The starting design is a 93-residue helical minibinder that lays its first two helices against a PaaI family thioesterase, covering several strands and a loop that connects two of them.

Target sequence: MIDLAERLNGDQTPIALLLGRTIIAADREGHVRLRFEARPEFCNGDGVVQGGLVAAMLDAALGAAVRAKAGADARPVTTEFSVRFVRPVCPGAVDAVGRVLAYAGRTAIVQAEVIDAEGQIIACATSTKLVKLK

Starting binder sequence: SKMDEFEIAAGQLILRLKSIAPEYMDELIEAFDKFEKNDEDDKESKLEFKDDVLAVVDKIEKDPDVDDPEIKELVKKVKKAAKEAVEELEKEN

Predicted starting complex, target first:
Amino acid sequence: MIDLAERLNGDQTPIALLLGRTIIAADREGHVRLRFEARPEFCNGDGVVQGGLVAAMLDAALGAAVRAKAGADARPVTTEFSVRFVRPVCPGAVDAVGRVLAYAGRTAIVQAEVIDAEGQIIACATSTKLVKLK
Amino acid sequence: SKMDEFEIAAGQLILRLKSIAPEYMDELIEAFDKFEKNDEDDKESKLEFKDDVLAVVDKIEKDPDVDDPEIKELVKKVKKAAKEAVEELEKEN
């Protein structure tokens, strides 16, 4: 698990840096835990993180789950992406989990959740990803 | 490929079933898991996967407690994609 999370963190894309993404844990079954740093600049006029940025964090968690399952070099391509916002996300540290529900052929079915300290869902997403392998 | 489209449609059905009929979601996930463990490039493995998915789809169609318009549309999509995937597989031989 630690080896896989370190390997996944080695791919520091510009969006991963913007979101302050850290992969805390990962396993080869496609379960991942991530932390993001939600900057004050991500917030709307009410001081909560803009939904589009929450969606970006969720999508990053979905992609990490695919790479954990299919290999760190896998390139997931989104074919559809659904997001549900349950409660506002506050700036600062944001925890998320992702998991592969099923993977076969070239298709991964994935889900991700932004969670609070008690593990309650604040926002969630599902996606079907087409997986390109290098 | 048409097999990719079938996989995607089955995945969309899995995701909709999650909150409505999770027992059928679980059966579809089992079909994916079985296919993953088989030779995914093998024509017979692909046809078996298609049959496993369609068996679950048949159960869904016959279950009066599953009365969701989106599931009904996804069932139609999966069945159409299955037919097209079989047609594509038969041309490869």

From helix 1, the binder's Asp4 and Glu7 meet the target around its Gly105–Arg106 loop, while Ile8, Leu15 and Lys18 lie along the strands. From helix 2, Ile29, Phe32 and Phe35 cover the target's Ala102, Ala104 and Ile109, with Glu36 and the loop residue Glu40 nearby. All structures and outcomes here come from a structural model: they are plausible predictions that no experiment has checked.

With the starting design as the reference, the first mutant changes Glu7 to Lys and Glu36 to Tyr. Glu7 rests against the target's Gly105 and Thr107 and hydrogen bonds to Thr107 and the Arg106 backbone; Glu36 forms a salt bridge with the target's Lys69. Predicted affinity falls sharply, and the model cannot place the binder reliably. Both acidic contacts are removed at once, so either change could be responsible.

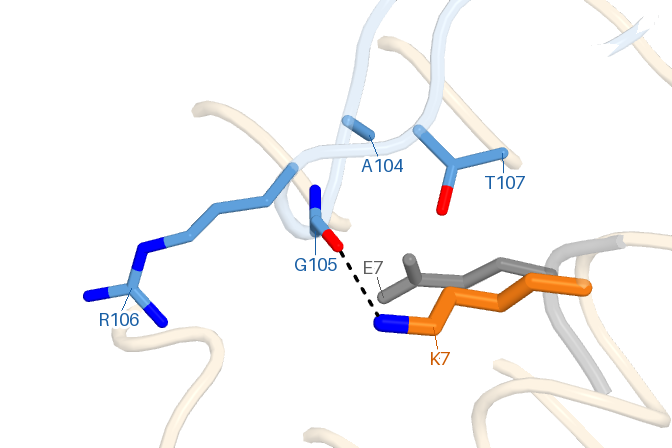
Glu7 to Lys beside target residues Ala104 to Thr107, with the old side chain in gray, the new one in orange and the target's residues in blue. The close-ups each come from a single predicted structure, whose polar contacts are dashed; only those that persist from model to model count as bonds in the text.

Next, Glu36 to Val alters only the partner of the target's Lys69. This too brings a large fall in predicted affinity and leaves the binding mode uncertain. Valine is short, nonpolar and a poor helix former, so it probably suits a site that held a long, charged side chain badly.

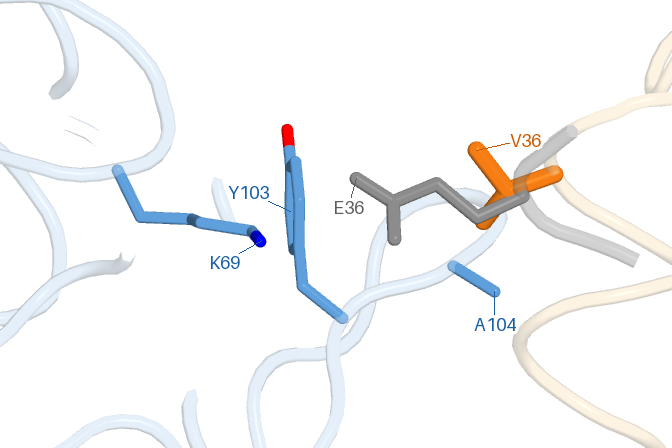
Glu36 to Val, with the target's Lys69, Tyr103 and Ala104.

Glu7 to Ile is then paired with Leu15 to Met. Glu7 bonds to the target's loop, and Leu15 sits on its Ile109, Thr126 and Ser127. Predicted affinity falls, with no dependable placement of the binder. Isoleucine cannot make glutamate's hydrogen bonds and methionine is more flexible than leucine, but their effects cannot be separated.

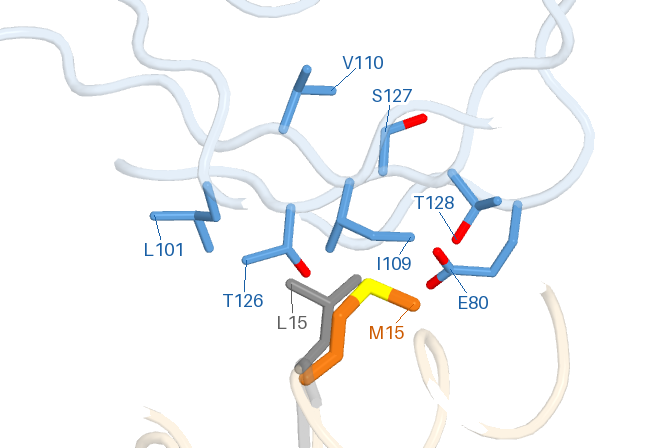
Leu15 to Met among target residues including Ile109, Thr126 and Ser127.

Phe32 to His replaces the ring that lies on the target's Ala102 and Ile109. Predicted affinity stays about level, and the reference stands. His32 keeps Ala102 and trades Ile109 for Ala104; elsewhere, Glu7 gains a hydrogen bond to the target's Thr107 backbone and Ile8 reaches its Thr79. A smaller, more polar flat ring can apparently cover these alanines adequately.

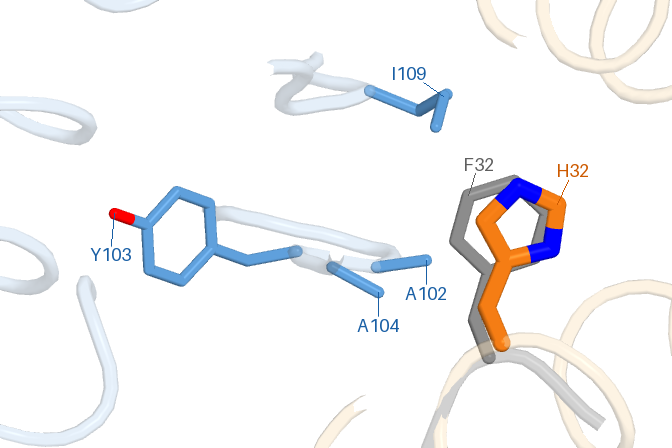
Phe32 to His, with the target's Ala102, Tyr103, Ala104 and Ile109.

Another mutant combines Glu7 to Pro, at the contact with the target's loop, and Phe35 to Tyr, over its Ala104. There is little change in predicted affinity. Pro7 retains only packing against Thr107, and Tyr35 just grazes Ala104. The binder's Ile8, Glu36 and Glu40 pick up the target's Leu130, Tyr103 and Arg106 respectively, while Asp4 stops packing on Arg106 and Glu40 leaves Ala104 and Gly105. Glu7's hydrogen bonds are thus dispensable in this setting, perhaps because the rearranged contacts compensate.

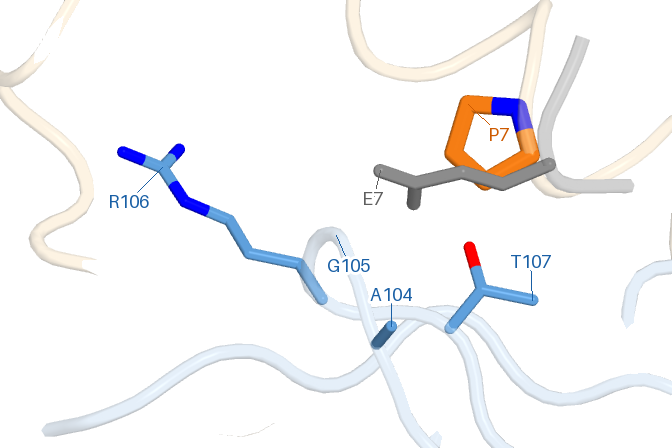
Glu7 to Pro against the target's Ala104, Gly105, Arg106 and Thr107.

Gly11 to Phe comes together with Glu36 to Leu. Gly11 lightly brushes the target's Ile109 and Thr128, and Glu36 pairs with its Lys69. Predicted affinity falls steeply, and no convincing complex emerges. A phenyl ring may not fit where helix 1 passes close to the strands, although a nonpolar residue at 36, as with valine, could be enough to explain the loss.

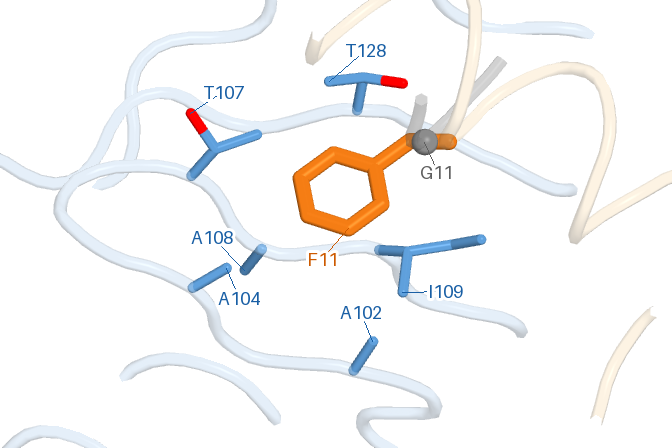
Gly11 to Phe, with surrounding target residues including Thr107, Ile109 and Thr128.

Ile8 to Thr modifies the side chain resting on the target's Thr128. Predicted affinity is essentially unchanged. Thr8 makes only glancing contact with Thr79, Thr107 and Thr128, which suggests that isoleucine's nonpolar bulk contributes little among these threonines.

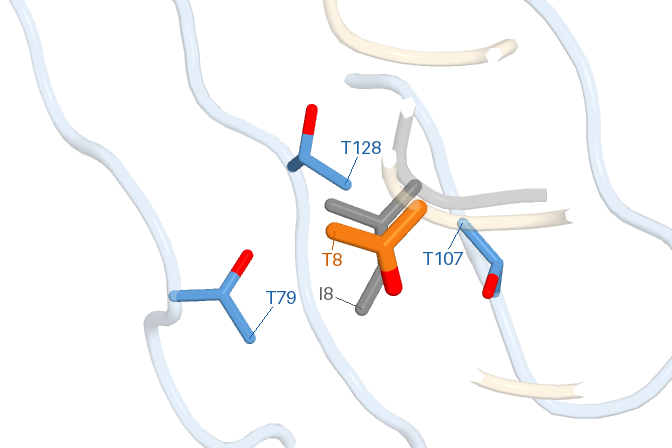
Ile8 to Thr near the target's Thr79, Thr107 and Thr128.

Ile8 to His puts a different side chain at the same contact with the target's Thr128. Predicted affinity rises, and this mutant becomes the reference. His8 still lies against Thr128 and adds a hydrogen bond to the target's Thr79. A ring that can both pack and hydrogen bond seems well matched to a threonine-rich patch, with more reach than threonine had.

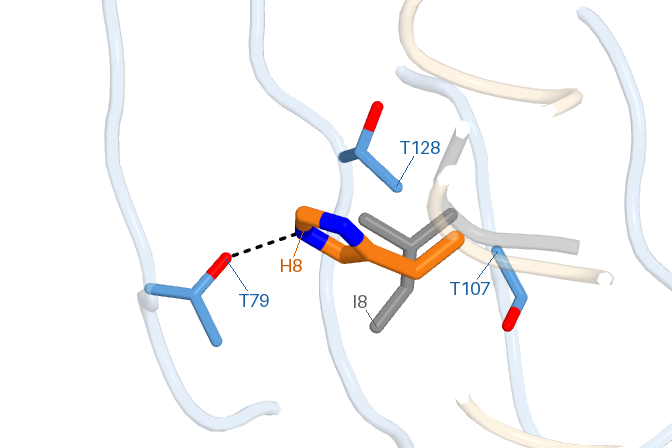
Ile8 to His near the target's Thr79, Thr107 and Thr128.

On the His8 background, Glu40 to Ala is combined with Val57 to Ala. Glu40 touches the target's Ala104 and hydrogen bonds to its Gly105 backbone; Val57, in helix 3, has no lasting contact with the target. The result is a rise in predicted affinity, and both changes enter the reference. Yet Ala40 only skims Gly105, Ala57 remains out of contact, and His8 loses its bond to Thr79. The contacts do not explain the gain, and neither change can be credited alone.

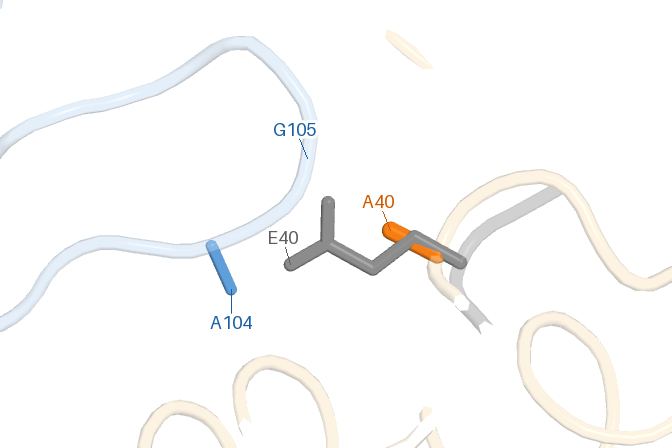
Glu40 to Ala beside the target's Ala104 and Gly105.

The following mutant has Gly11 to Ser and Phe32 to Tyr. Gly11 lies just within reach of the target's Ile109 and Thr128, and Phe32 now covers its Ala102, Thr107 and Ile109. Predicted affinity falls heavily, and the binder's position becomes uncertain. Each change adds a hydroxyl and some bulk where room may be scarce; either could be at fault.

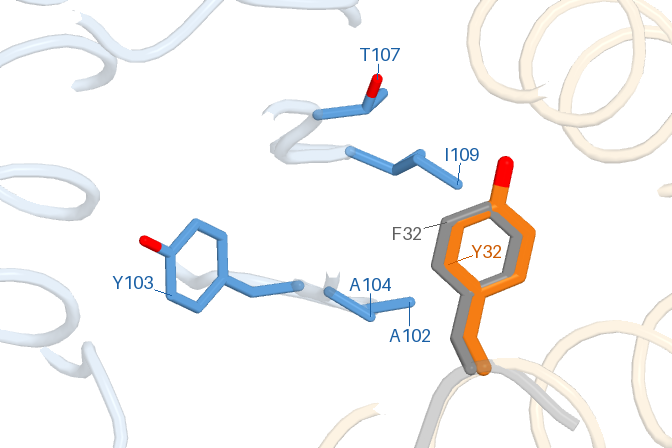
Phe32 to Tyr, with the target's Ala102 to Ala104, Thr107 and Ile109.

Glu7 to Lys returns, this time with Phe32 to Gly. The old residues bond to the target's loop and cover its Ala102, Thr107 and Ile109, respectively. The fall in predicted affinity is large, and the model settles on no trustworthy arrangement. Glycine removes the packing ring and tends to loosen a helix, while lysine brings positive charge near the target's Arg106, so both are plausible causes.

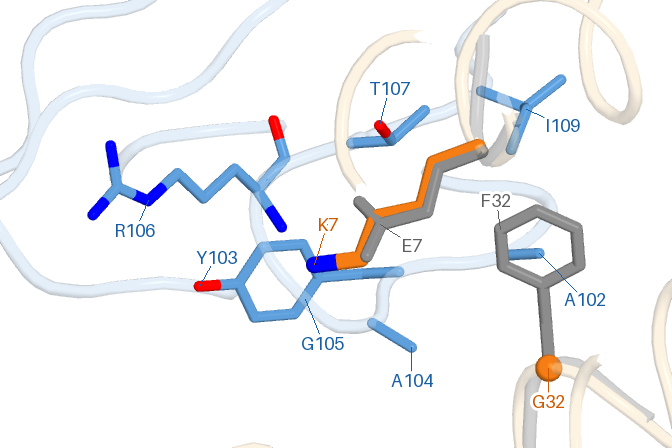
Glu7 to Lys and Phe32 to Gly, laid onto the reference's pose, with the target's Ala102 to Thr107 and Ile109.

His8 to Glu and Phe32 to Leu replace the rings on the target's Thr128 and on its patch around Ala102 and Ile109. Predicted affinity falls a long way, without a reliable complex to inspect. Leucine keeps the nonpolar character but lacks a flat face, which may matter over alanines; the new charge at 8 could equally be the problem.

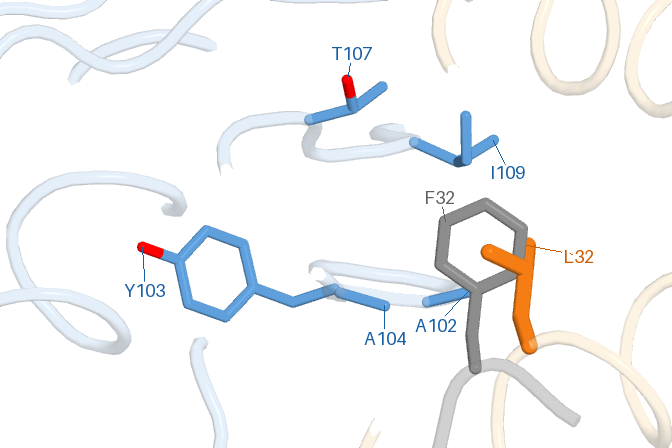
Phe32 to Leu, with the target's Ala102 to Ala104, Thr107 and Ile109.

Lys18 to Arg accompanies Phe32 to Trp. Lys18 hydrogen bonds to the target's Gln111, and Phe32 spans its Ala102, Thr107 and Ile109. Predicted affinity falls. Arg18 preserves the Gln111 bond, and Trp32 extends its coverage to Tyr103 and Ala104, but the binder's Ile29 loses Ala102 and Glu7 no longer packs against Gly105. The larger ring may gain its contacts by displacing its neighbours, though an effect of arginine cannot be excluded.

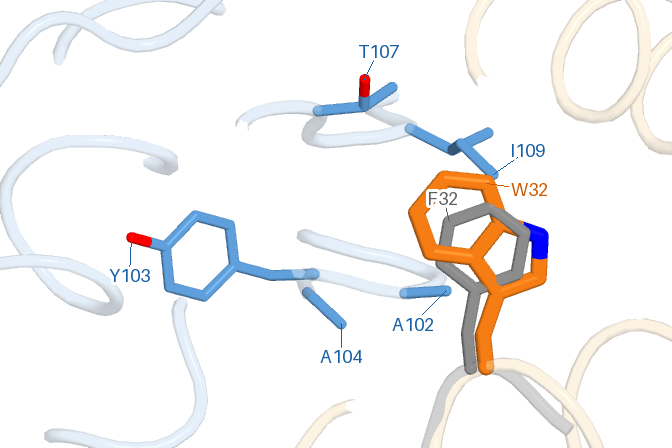
Phe32 to Trp, with the target's Ala102 to Ala104, Thr107 and Ile109.

Two changes in helix 1 follow, Glu7 to Tyr and Gln12 to Thr. Glu7 bonds to the target's Arg106 backbone and Thr107, and Gln12 to its Glu80 and Thr128. Predicted affinity falls sharply. Tyr7 lies against Ala104, Gly105 and Thr107 without those hydrogen bonds, and Thr12 hardly reaches Glu80. The binder's Asp4, Ile14 and Ile29 also lose their packing on Arg106, Ile109 and Ala102 respectively. Giving up both polar anchors together seems to unsettle the wider interface.

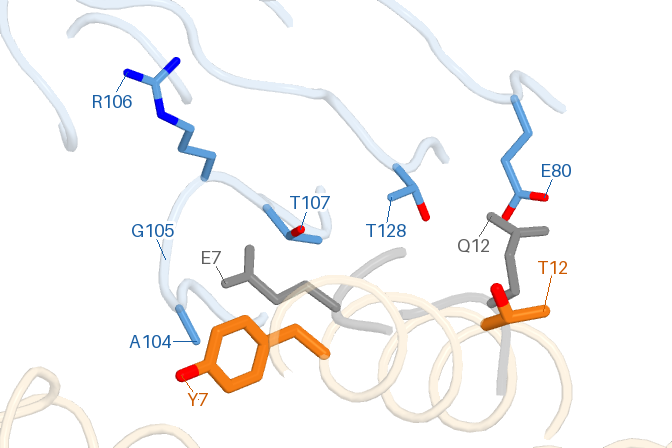
Glu7 to Tyr and Gln12 to Thr, with the target's Glu80, Ala104 to Thr107 and Thr128.

Glu7 to Gln and Phe32 to Met act on the loop contact and on the ring covering the target's Ala102, Thr107 and Ile109. Again predicted affinity falls far below the reference, and the binding mode is unresolved. Glutamine can still hydrogen bond and methionine is still nonpolar, so the missing charge, the missing ring or both may be what counts.

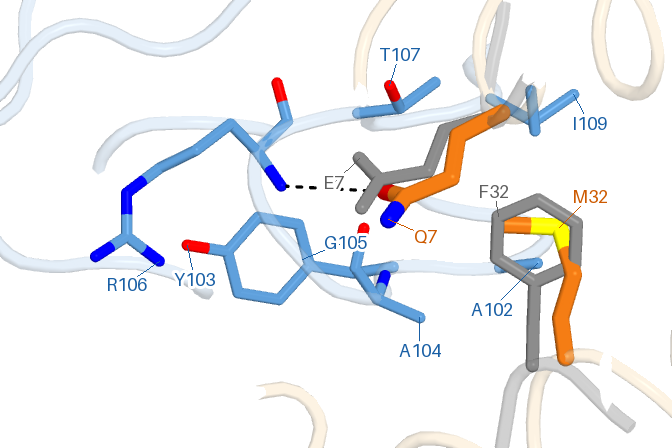
Phe32 to Met and Glu7 to Gln, with the target's Ala102 to Thr107 and Ile109.

Glu36 to Lys is next combined with Ala40 to Asp. Glu36 pairs with the target's Lys69 and also touches its Ala104, while Ala40 skims its Gly105. Predicted affinity rises, making this the new reference. Lys36 gives up the salt bridge and lies along Tyr103 and Ala104; Asp40 sits against Gly105 and hydrogen bonds to its backbone. The gain belongs to the pair, but the Lys69 salt bridge is evidently not required. Since valine failed, position 36 may instead need a long, flexible side chain with a polar tip.

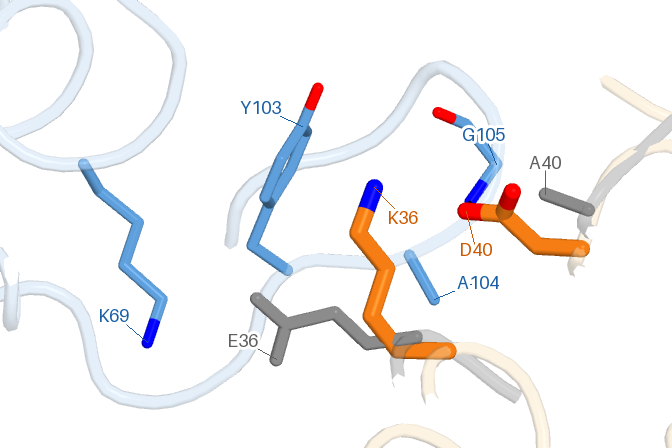
Glu36 to Lys and Ala40 to Asp, with the target's Lys69, Tyr103, Ala104 and Gly105.

Leu15 to Trp and Phe32 to Leu alter the nonpolar contacts of both helices. Leu15 sits on the target's Ile109, Thr126 and Ser127, and Phe32 now spans its Ala102, Ala104, Thr107 and Ile109. A steep fall in predicted affinity follows, with no credible docking. Tryptophan may be too large for the leucine's site, but Leu32 also appeared in an earlier mutant that fared as poorly.

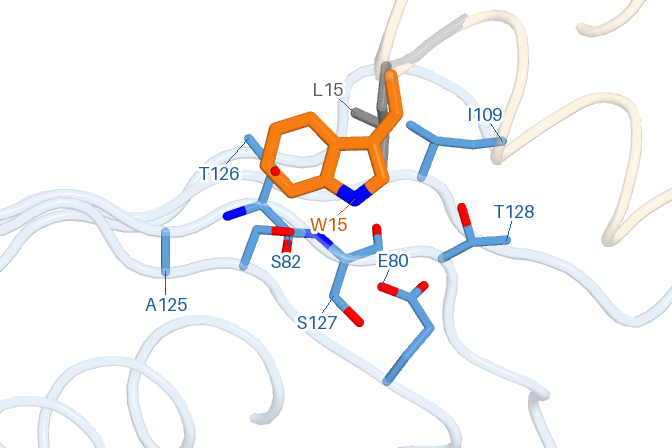
Leu15 to Trp, laid onto the reference's pose, with target residues including Ile109, Thr126 and Ser127.

Met25 to Gln, in helix 2, and Leu47 to Tyr, in helix 3, involve residues with no persistent target contact. Predicted affinity holds about steady, so the reference is kept. Gln25 grazes the target's Leu101, Tyr47 stays out of contact, and the binder's Ile29 loses its packing on Ala102. These positions appear peripheral to the interface.

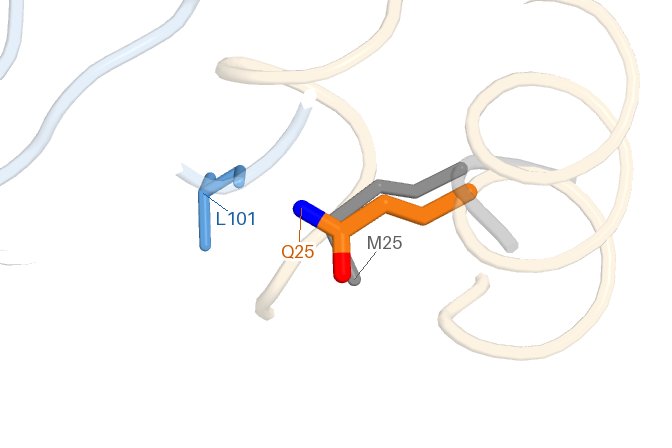
Met25 to Gln near the target's Leu101.

The best design overall carries Ile8 to His, Glu36 to Lys, Glu40 to Asp (by way of alanine) and Val57 to Ala. Its predicted affinity is far above that of the starting design, and its interface is modelled with confidence.

Final binder sequence: SKMDEFEHAAGQLILRLKSIAPEYMDELIEAFDKFKKNDDDDKESKLEFKDDVLAVADKIEKDPDVDDPEIKELVKKVKKAAKEAVEELEKEN

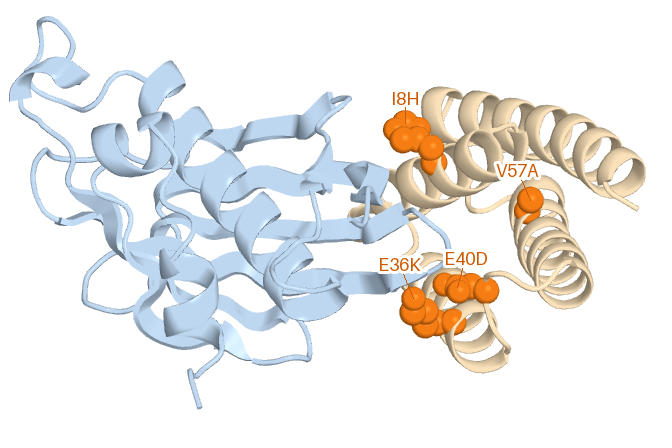
The whole final complex, with the target in pale blue, the binder in pale orange and side chains that differ from the start as orange spheres.

Against this target, the predictions favor a closely fitting nonpolar center bordered by polar contacts. The binder's Phe32 covers the target's Ala102, Ala104, Thr107 and Ile109, flanked by Ile29 and Phe35, while Ile14 and Leu15 meet Ile109 from helix 1. Position 32 appears to want a flat ring of modest size: histidine is tolerated, whereas mutants with Gly, Leu, Met, Tyr or Trp all lose predicted affinity, though each carries a second change.

At the target's loop, the predictions favor acidic binder residues: Asp4 for a salt bridge to Arg106, Glu7 for hydrogen bonds to Thr107 and the Arg106 backbone, and Asp40 for the Gly105 backbone. Of the mutants replacing Glu7, only the one with proline holds its ground. Along the strands, the model prefers histidine at 8 against the target's Thr128, the only gain traced to a single change, and the best design keeps Gln12 bonded to Glu80 and Thr128 and Lys18 bonded to Gln111. Position 36 does well with a long, charged side chain, best as lysine together with Asp40. Valine there is best avoided, as, on less direct evidence, are leucine or tyrosine at 36, any side chain at Gly11 and extra bulk at Leu15.